# A helical minibinder against a bacterial MerR family regulator

A tyrosine projects from a helix of the target, a bacterial MerR family transcriptional regulator, with an arginine and two acidic residues nearby. This is the site faced by a 92-residue minibinder. The structures and every effect on binding described here are computed predictions, not measurements.

Target sequence: MTQRRLSKAVGIGTASRLTDVEVHTLRYWEDEFGGLLDPIRTEGGQRRYRPEDIDLIERIKGLLRDEMLTIPGARRRLVEEAQAA

Starting binder: MSKKLKKEAQELVKEVKKNGGELIREARKAGKKPGQKKKVFRIFKKLLKYYGKLDEILDRNTDPYEDEDERAVRRYKRILRKALRELDEILR

This is the structural model for those sequences.
């Protein structure tokens, strides 16, 4: 990732709109997928989602909503995918 | 917590304690019946909204010293997280 992609980080409201995932769900997923989905925080504590964070939210959405995995199952799948890469 | 944020936290915790408890019991009952997944999912979404509101209170709190109101918010956030995990298993 280049430094230019960090300048494209968006707030939780925009991330919600981009991914069609509700704000309160994104807050919950950050806690459940800690270590994987780790958006940066502003000095005021607001979440900022980089493009790779948005891609990961879409992947999580697919695992939970399309494949119907549990959260532990989705975490395991994401870890396995990262190790295989 | 600031005085204004404490009031918001206290009101939210009171609502979560009463309504969240009823929702959790209702979801557990519905989860024991075949064909009730839509009801469980509706309750899951309601609990998730409460979870997000509690989390937002914590985001807005800049006070480094944890007070009773912050402890209550964190306590109910944990209670809801446990319930959400349980319902997630049912909805699988």
């Amino acid at each position: 990732m280049t430094q230019r992609r960090l300048s494209k980080a968006v707030g939780i409201g925009t991330a919600s709109r981009l991914t069609d995932v509700e704000v309160h769900t994104l807050r919950y997923w950050e806690d459940e997928f800690g270590g994987l989905l780790d958006p940066i925080r502003t000095e005021g504590g607001q979440r900022r989602y980089r493009p790779e964070d948005i891609d990961l939210i879409e992947r999580i959405k697919g695992l939970l909503r399309d494949e119907m995995l549990t959260i532990p199952g989705a975490r395991r799948r994401l870890v396995e995918e990262a190790q295989a890469a | 917590m600031s005085k204004k944020l404490k009031k918001e936290a206290q009101e939210l915790v009171k609502e979560v304690k009463k309504n969240g408890g009823e929702l959790i019991r209702e979801a557990r009952k519905a989860g024991k019946k075949p064909g009730q997944k839509k009801k469980v999912f509706r309750i899951f979404k309601k609990l998730l909204k409460y979870y997000g509101k509690l989390d937002e209170i914590l985001d807005r709190n800049t006070d480094p010293y944890e007070d009773e109101d912050e402890r209550a918010v964190r306590r109910y956030k944990r209670i809801l997280r446990k319930a959400l995990r349980e319902l997630d298993e049912i909805l699988r």

In the starting model, the binder's Leu48, Tyr51 and Leu84 surround the target's Tyr28. Its Asp55 and Asp59 meet a patch formed by target Arg27, Arg41 and Arg47, while its Lys77, Arg81 and Arg85 pair with target Asp31 and Glu32. The binder's terminal Arg92 reaches target Thr70.

Every swap is made in the binder. Each design is compared with the baseline, the best design up to that point.

## The tyrosine contact and the scaffold

Predicted binding verdict for p.Leu84Phe with p.Glu89Asn: worsened. Phe84, in the third helix, meets target Tyr28 as leucine does, and Asn89 grazes target Thr70, where glutamate has no lasting contact. However, binder Leu48 loses target Thr25, and binder Arg81 no longer lies against target Glu32. The bulkier ring may shift the fit, but the swaps cannot be separated.

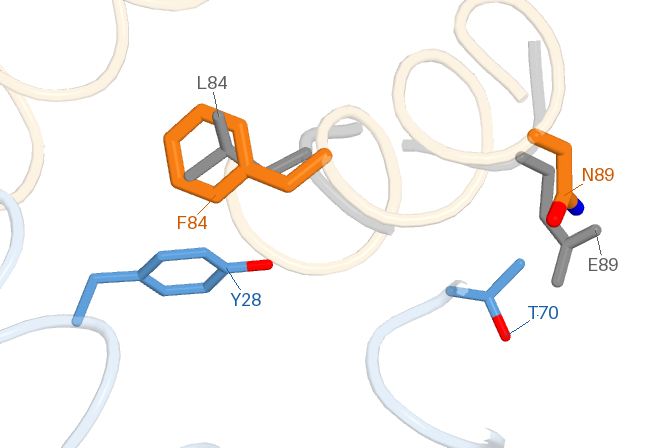
Swaps p.Leu84Phe and p.Glu89Asn beside target Tyr28 and Thr70, with old side chains gray, new ones orange and target residues blue. These views use one predicted model apiece and draw its polar contacts as dashes; the text goes by what most predictions agree on, which may be fewer bonds.

Carrying p.Glu26Arg and p.Leu54Val, the binder is expected to attach more firmly, and this design becomes the baseline. The positions lie in the first and second helices, and neither holds a contact with the target before or after. The contacts leave the gain unexplained.

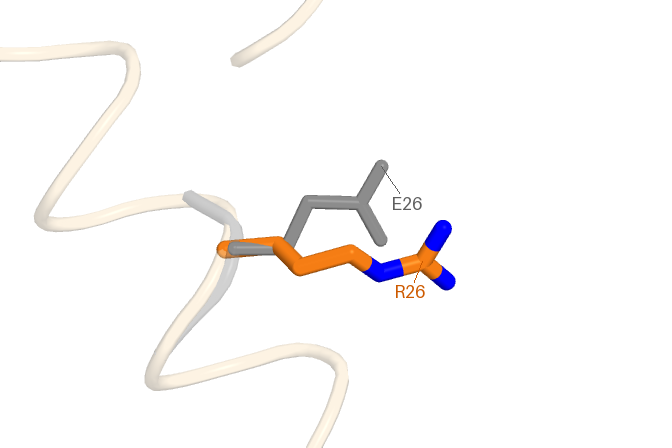
The p.Glu26Arg swap, with no target residue close enough to draw.

## The arginine patch and positions beyond it

Setting p.Asp55Ser, p.Asp59Asn and p.Leu91Met against the baseline gives the baseline a large predicted advantage. In the baseline's second helix, Asp55 forms salt bridges with target Arg27 and Arg47, and Asp59 with both of these and Arg41. Leu91 only brushes target Met68. The variant cannot be placed reliably on the target. Removing negative charge opposite the arginines is a likely cause, although no swap is isolated.

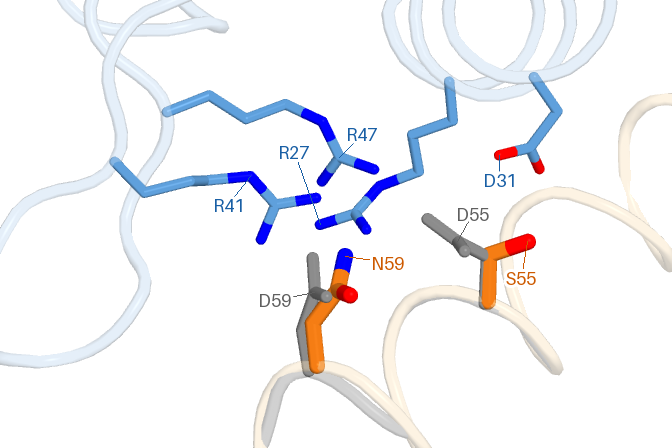
Swaps p.Asp55Ser and p.Asp59Asn, overlaid on the earlier pose, with target Arg27, Asp31, Arg41 and Arg47.

The next design, bearing p.Gly21Asp and p.Thr62Asp, roughly matches the baseline in modelled binding and is not kept. These first-helix and loop positions stay clear of the target in both forms. Binder Lys49 loses its contact with target His24, apparently at little cost.

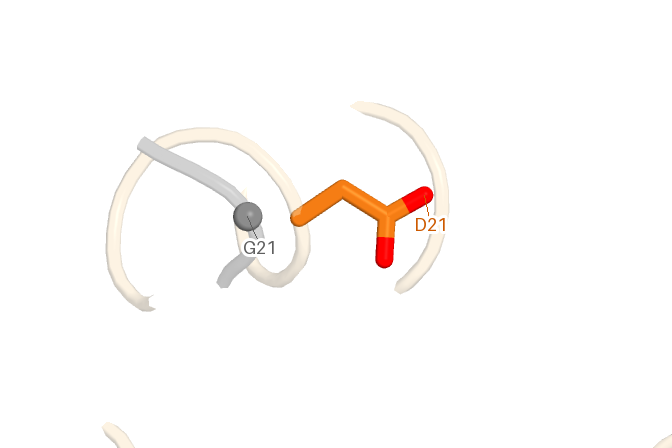
The p.Gly21Asp swap, with no target residue within drawing range.

## The third helix, the tail and the supporting scaffold

With p.Asp88Ser in place, the target is predicted to be engaged less well than by the baseline. In the baseline, Asp88 rests against target Ile71 and hydrogen-bonds to its backbone. Serine keeps neither contact, probably because it is too short to span the gap.

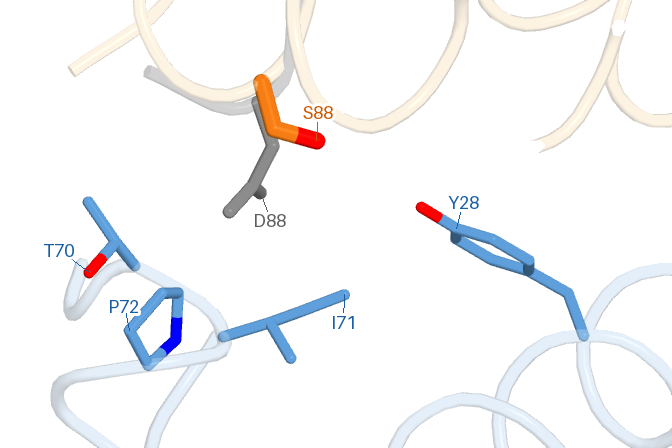
The p.Asp88Ser swap near target Tyr28, Thr70, Ile71 and Pro72.

For p.Leu84Met with p.Arg85His, the computed verdict on binding is much worse. Met84 still meets target Tyr28 and His85 still touches target Glu32, but the salt bridge from Arg85 to Glu32 disappears. Histidine is shorter than arginine and usually uncharged, which could explain the loss, though methionine may also contribute.

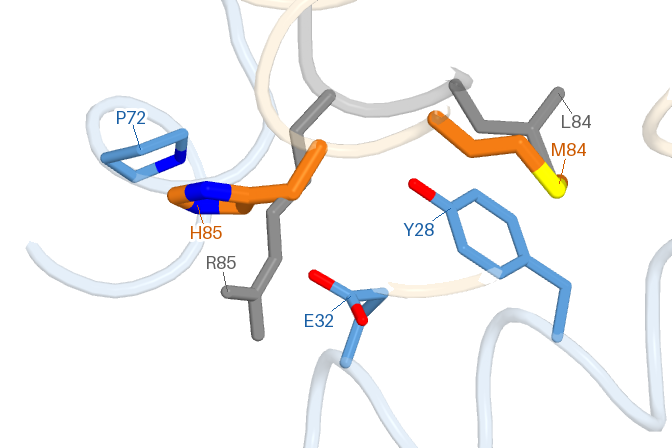
Swaps p.Leu84Met and p.Arg85His with target Tyr28, Glu32 and Pro72.

Carrying p.Glu56Tyr and p.Arg81Asn, the binder is predicted to hold the target far less firmly. In the baseline, second-helix Glu56 leans on target Arg27, while Arg81 hydrogen-bonds to the backbone of target Asp31 and forms a salt bridge with Glu32. The variant has no dependable pose. Asparagine lacks arginine's reach and charge, a plausible cause that the accompanying tyrosine leaves unconfirmed.

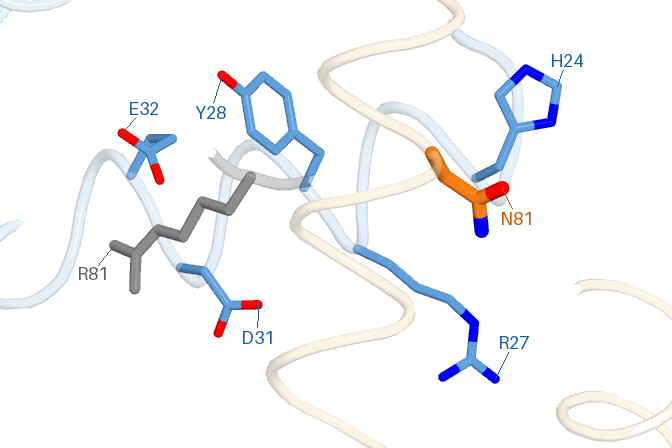
The p.Arg81Asn swap, overlaid on the earlier pose, with target His24, Arg27, Tyr28, Asp31 and Glu32.

Comparing p.Ala27Gly, p.Phe41Glu and p.Tyr65Asp with the baseline, the predicted advantage goes to the variant, which becomes the new baseline. These binder positions, in the first helix, second helix and a loop, have no persistent target contact before or after. Elsewhere, binder Arg92 gains contacts with target Leu64 and Met68, while binder Asp88 stops resting on target Ile71. The swaps may act indirectly by reseating the tail, but none can be credited alone.

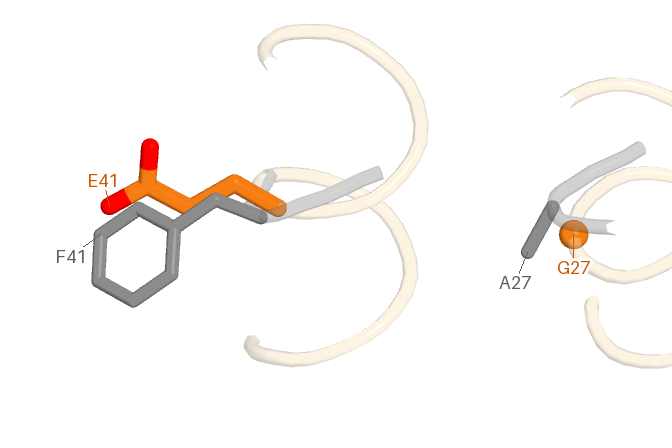
Swaps p.Ala27Gly and p.Phe41Glu, with no target residue near enough to show.

A design with p.Arg81Glu and p.Leu91Met falls far below the baseline in computed binding. Position 91 skims target Met68 as either residue. Glu81, however, gives up arginine's backbone hydrogen bond and salt bridge and places a negative charge beside target Asp31 and Glu32. Repulsion is the likely explanation, and a need for positive charge here would also fit the asparagine design.

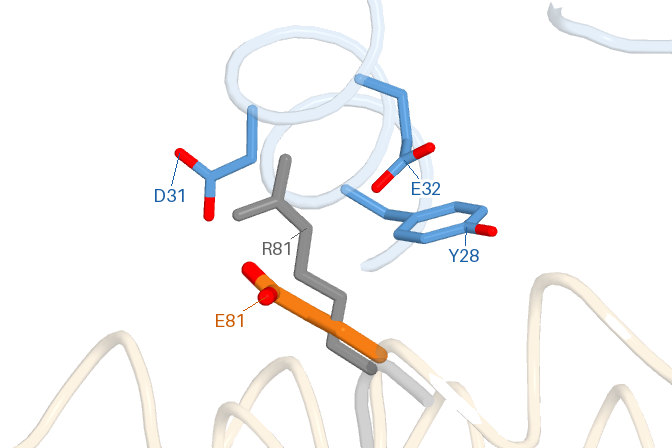
The p.Arg81Glu swap facing target Tyr28, Asp31 and Glu32.

With p.Arg92Leu in place, modelled engagement of the target is much poorer. The baseline's Arg92 lies along target Leu64, Met68, Leu69 and Thr70, hydrogen-bonding to the backbones of Leu64 and Leu69. Leucine retains only the contact with Thr70. Although this stretch looks hydrophobic in sequence, its backbone seems to call for a long hydrogen-bond donor.

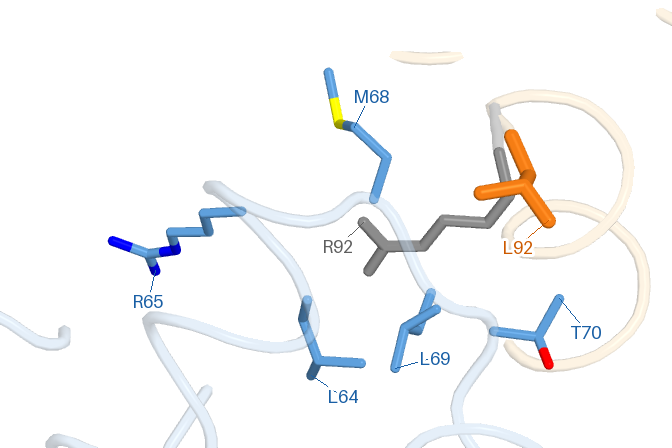
The p.Arg92Leu swap beside target Leu64, Arg65, Met68, Leu69 and Thr70.

## The second helix and its partners across the interface

The predicted binding verdict on p.Leu48Ser with p.Lys49Tyr is far worse. In the baseline, Leu48 nestles against target His24, Thr25 and Tyr28, and Lys49 also touches His24. No trustworthy complex emerges for the variant. A small polar serine would strip hydrophobic cover from Tyr28, though the new tyrosine could share the blame.

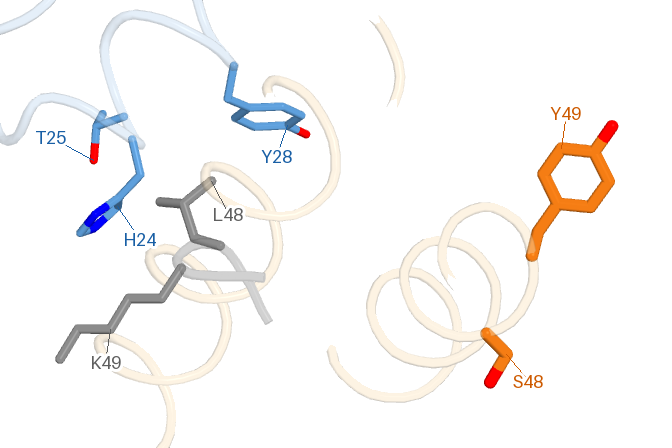
Swaps p.Leu48Ser and p.Lys49Tyr, overlaid on the earlier pose, with target His24, Thr25 and Tyr28.

Carrying p.Glu56Phe and p.Asp59Asn, the binder is expected to attach much less firmly. Phe56 keeps glutamate's contact with target Arg27. Asn59 replaces the salt bridges to target Arg27, Arg41 and Arg47 with a hydrogen bond to Arg41. A neutral amide probably cannot satisfy this positive cluster, although the phenylalanine is not tested separately.

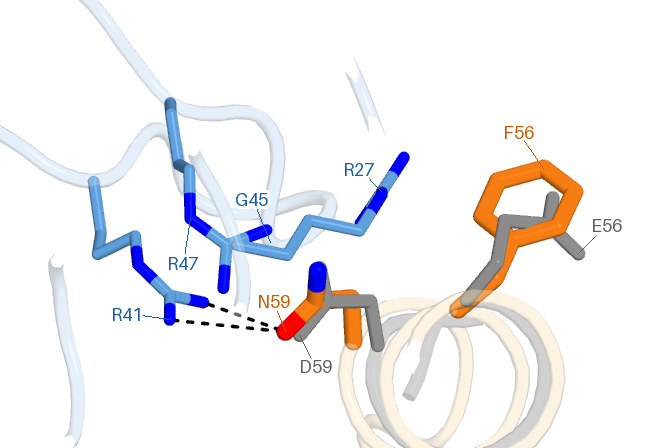
Swaps p.Glu56Phe and p.Asp59Asn with target Arg27, Arg41, Gly45 and Arg47.

Between p.Glu56Leu and the baseline, predicted binding is about a tie, so the baseline stays. Leucine lies against target Arg27 as glutamate does. Glu56 forms no salt bridge there, so its charge appears dispensable. This shifts suspicion in the earlier paired swaps toward positions 59 and 81, without proving that an aromatic ring at 56 is harmless.

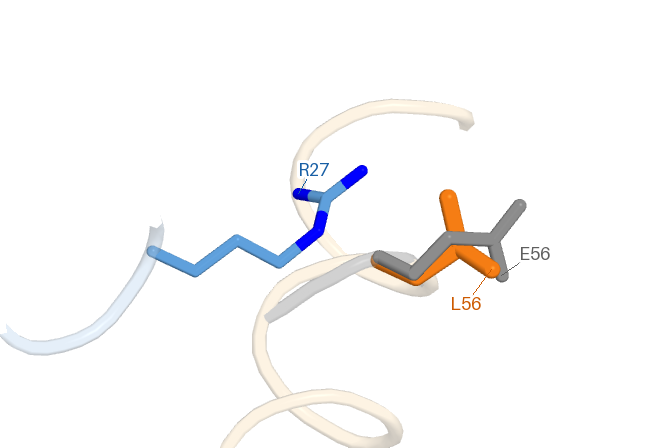
The p.Glu56Leu swap next to target Arg27.

The binder bearing p.Phe44Leu underperforms the baseline by a wide margin in modelled binding. Phe44 only grazes target Tyr28, yet the leucine variant finds no convincing placement. So slight a contact does not explain the result; the ring may instead support the binder's structure around the interface.

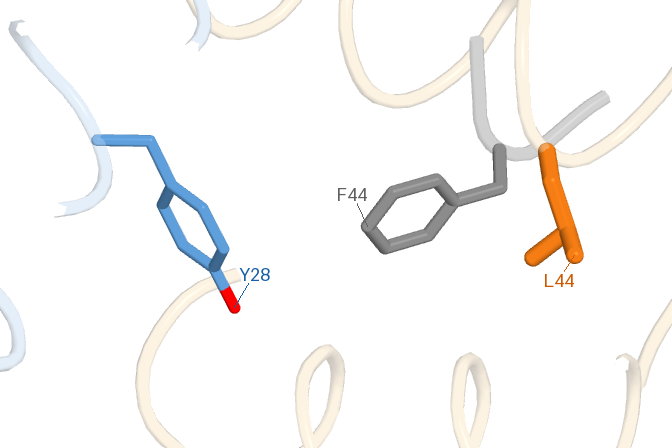
The p.Phe44Leu swap near target Tyr28.

With p.Glu56Pro, p.Lys77Arg and p.Arg92Tyr in place, the target is predicted to be engaged far less well. In the baseline these positions meet target Arg27, Asp31 and the stretch from Leu64 to Thr70, respectively. The variant's pose is too uncertain to read. Proline can disrupt a helix and tyrosine lacks arginine's hydrogen-bonding head, so either could be responsible. Little can be concluded about Arg77, which preserves lysine's charge.

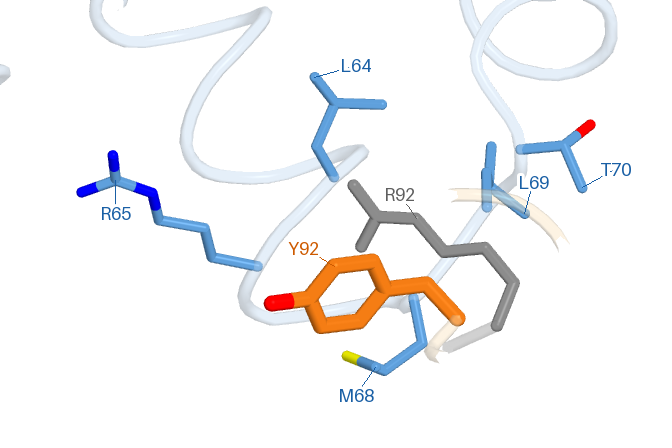
The p.Arg92Tyr swap, overlaid on the earlier pose, with target Leu64, Arg65, Met68, Leu69 and Thr70.

For p.Leu84Tyr, the computed verdict is greatly worsened binding. Tyr84 still meets target Tyr28, so no lost contact accounts for the decline. Together with the phenylalanine and methionine designs, this lone swap suggests that the space suits leucine's compact, branched shape better than a longer or bulkier side chain.

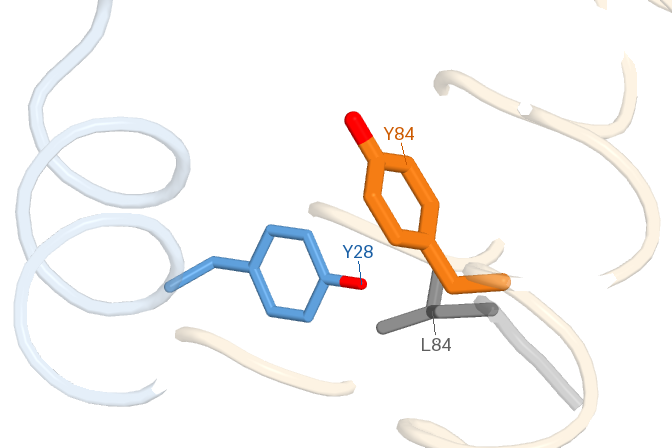
The p.Leu84Tyr swap against target Tyr28.

Carrying p.Phe44Tyr, the binder is predicted to attach more firmly, and the swap is kept. Tyr44 touches target Tyr28 as lightly as phenylalanine does. Binder Asp88 regains contact with target Ile71, while Leu48 loses target Thr25 and Arg92 loses its hydrogen bond to target Leu64. These mixed changes do not explain the gain, but alongside the leucine result they suggest that position 44 favors an aromatic ring.

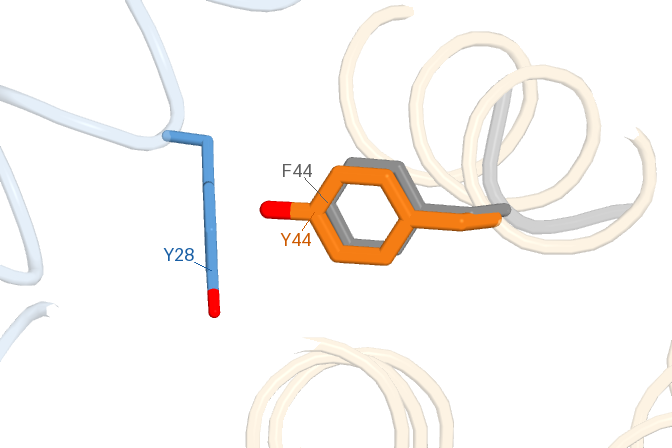
The p.Phe44Tyr swap near target Tyr28.

## What the target asks of a binder

This last design is the best overall, with a confidently modelled interface and far better predicted binding than the start. It carries p.Glu26Arg, p.Ala27Gly, p.Phe41Glu, p.Phe44Tyr, p.Leu54Val and p.Tyr65Asp, all outside the main contacts.

Final binder: MSKKLKKEAQELVKEVKKNGGELIRRGRKAGKKPGQKKKVERIYKKLLKYYGKVDEILDRNTDPDEDEDERAVRRYKRILRKALRELDEILR

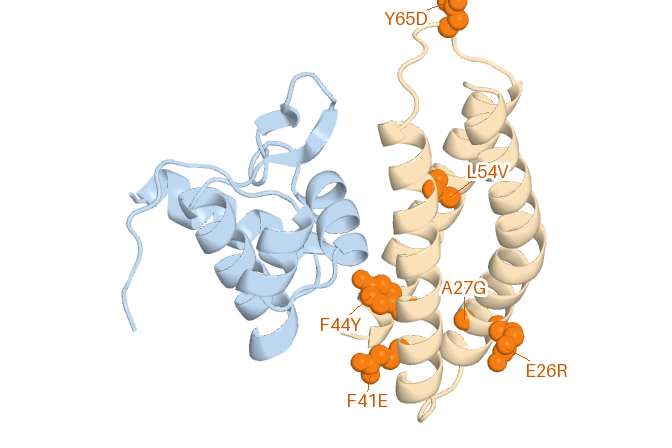
The final complex, with the target pale blue, the binder pale orange and side chains that differ from the start as orange spheres.

The predictions favor surrounding target Tyr28 with leucines at binder positions 48 and 84, backed by an aromatic residue, preferably tyrosine, at 44. Binder Tyr51 also meets Tyr28 and hydrogen-bonds to target Asp31, but is never varied.

They also favor matched charges: aspartates at binder positions 55 and 59 for the target's arginine patch, and basic residues at 77, 81 and 85 for its Asp31 and Glu32. This evidence comes from combined swaps and is weakest for 77. Single swaps support Asp88 beside target Ile71 and Arg92 against the backbone of the loop containing target Leu69. Binder position 56 accepts glutamate or leucine.

The models argue against neutralizing or reversing the paired charges, shortening the side chains at 88 or 92, placing a ring at 84, or removing the ring at 44.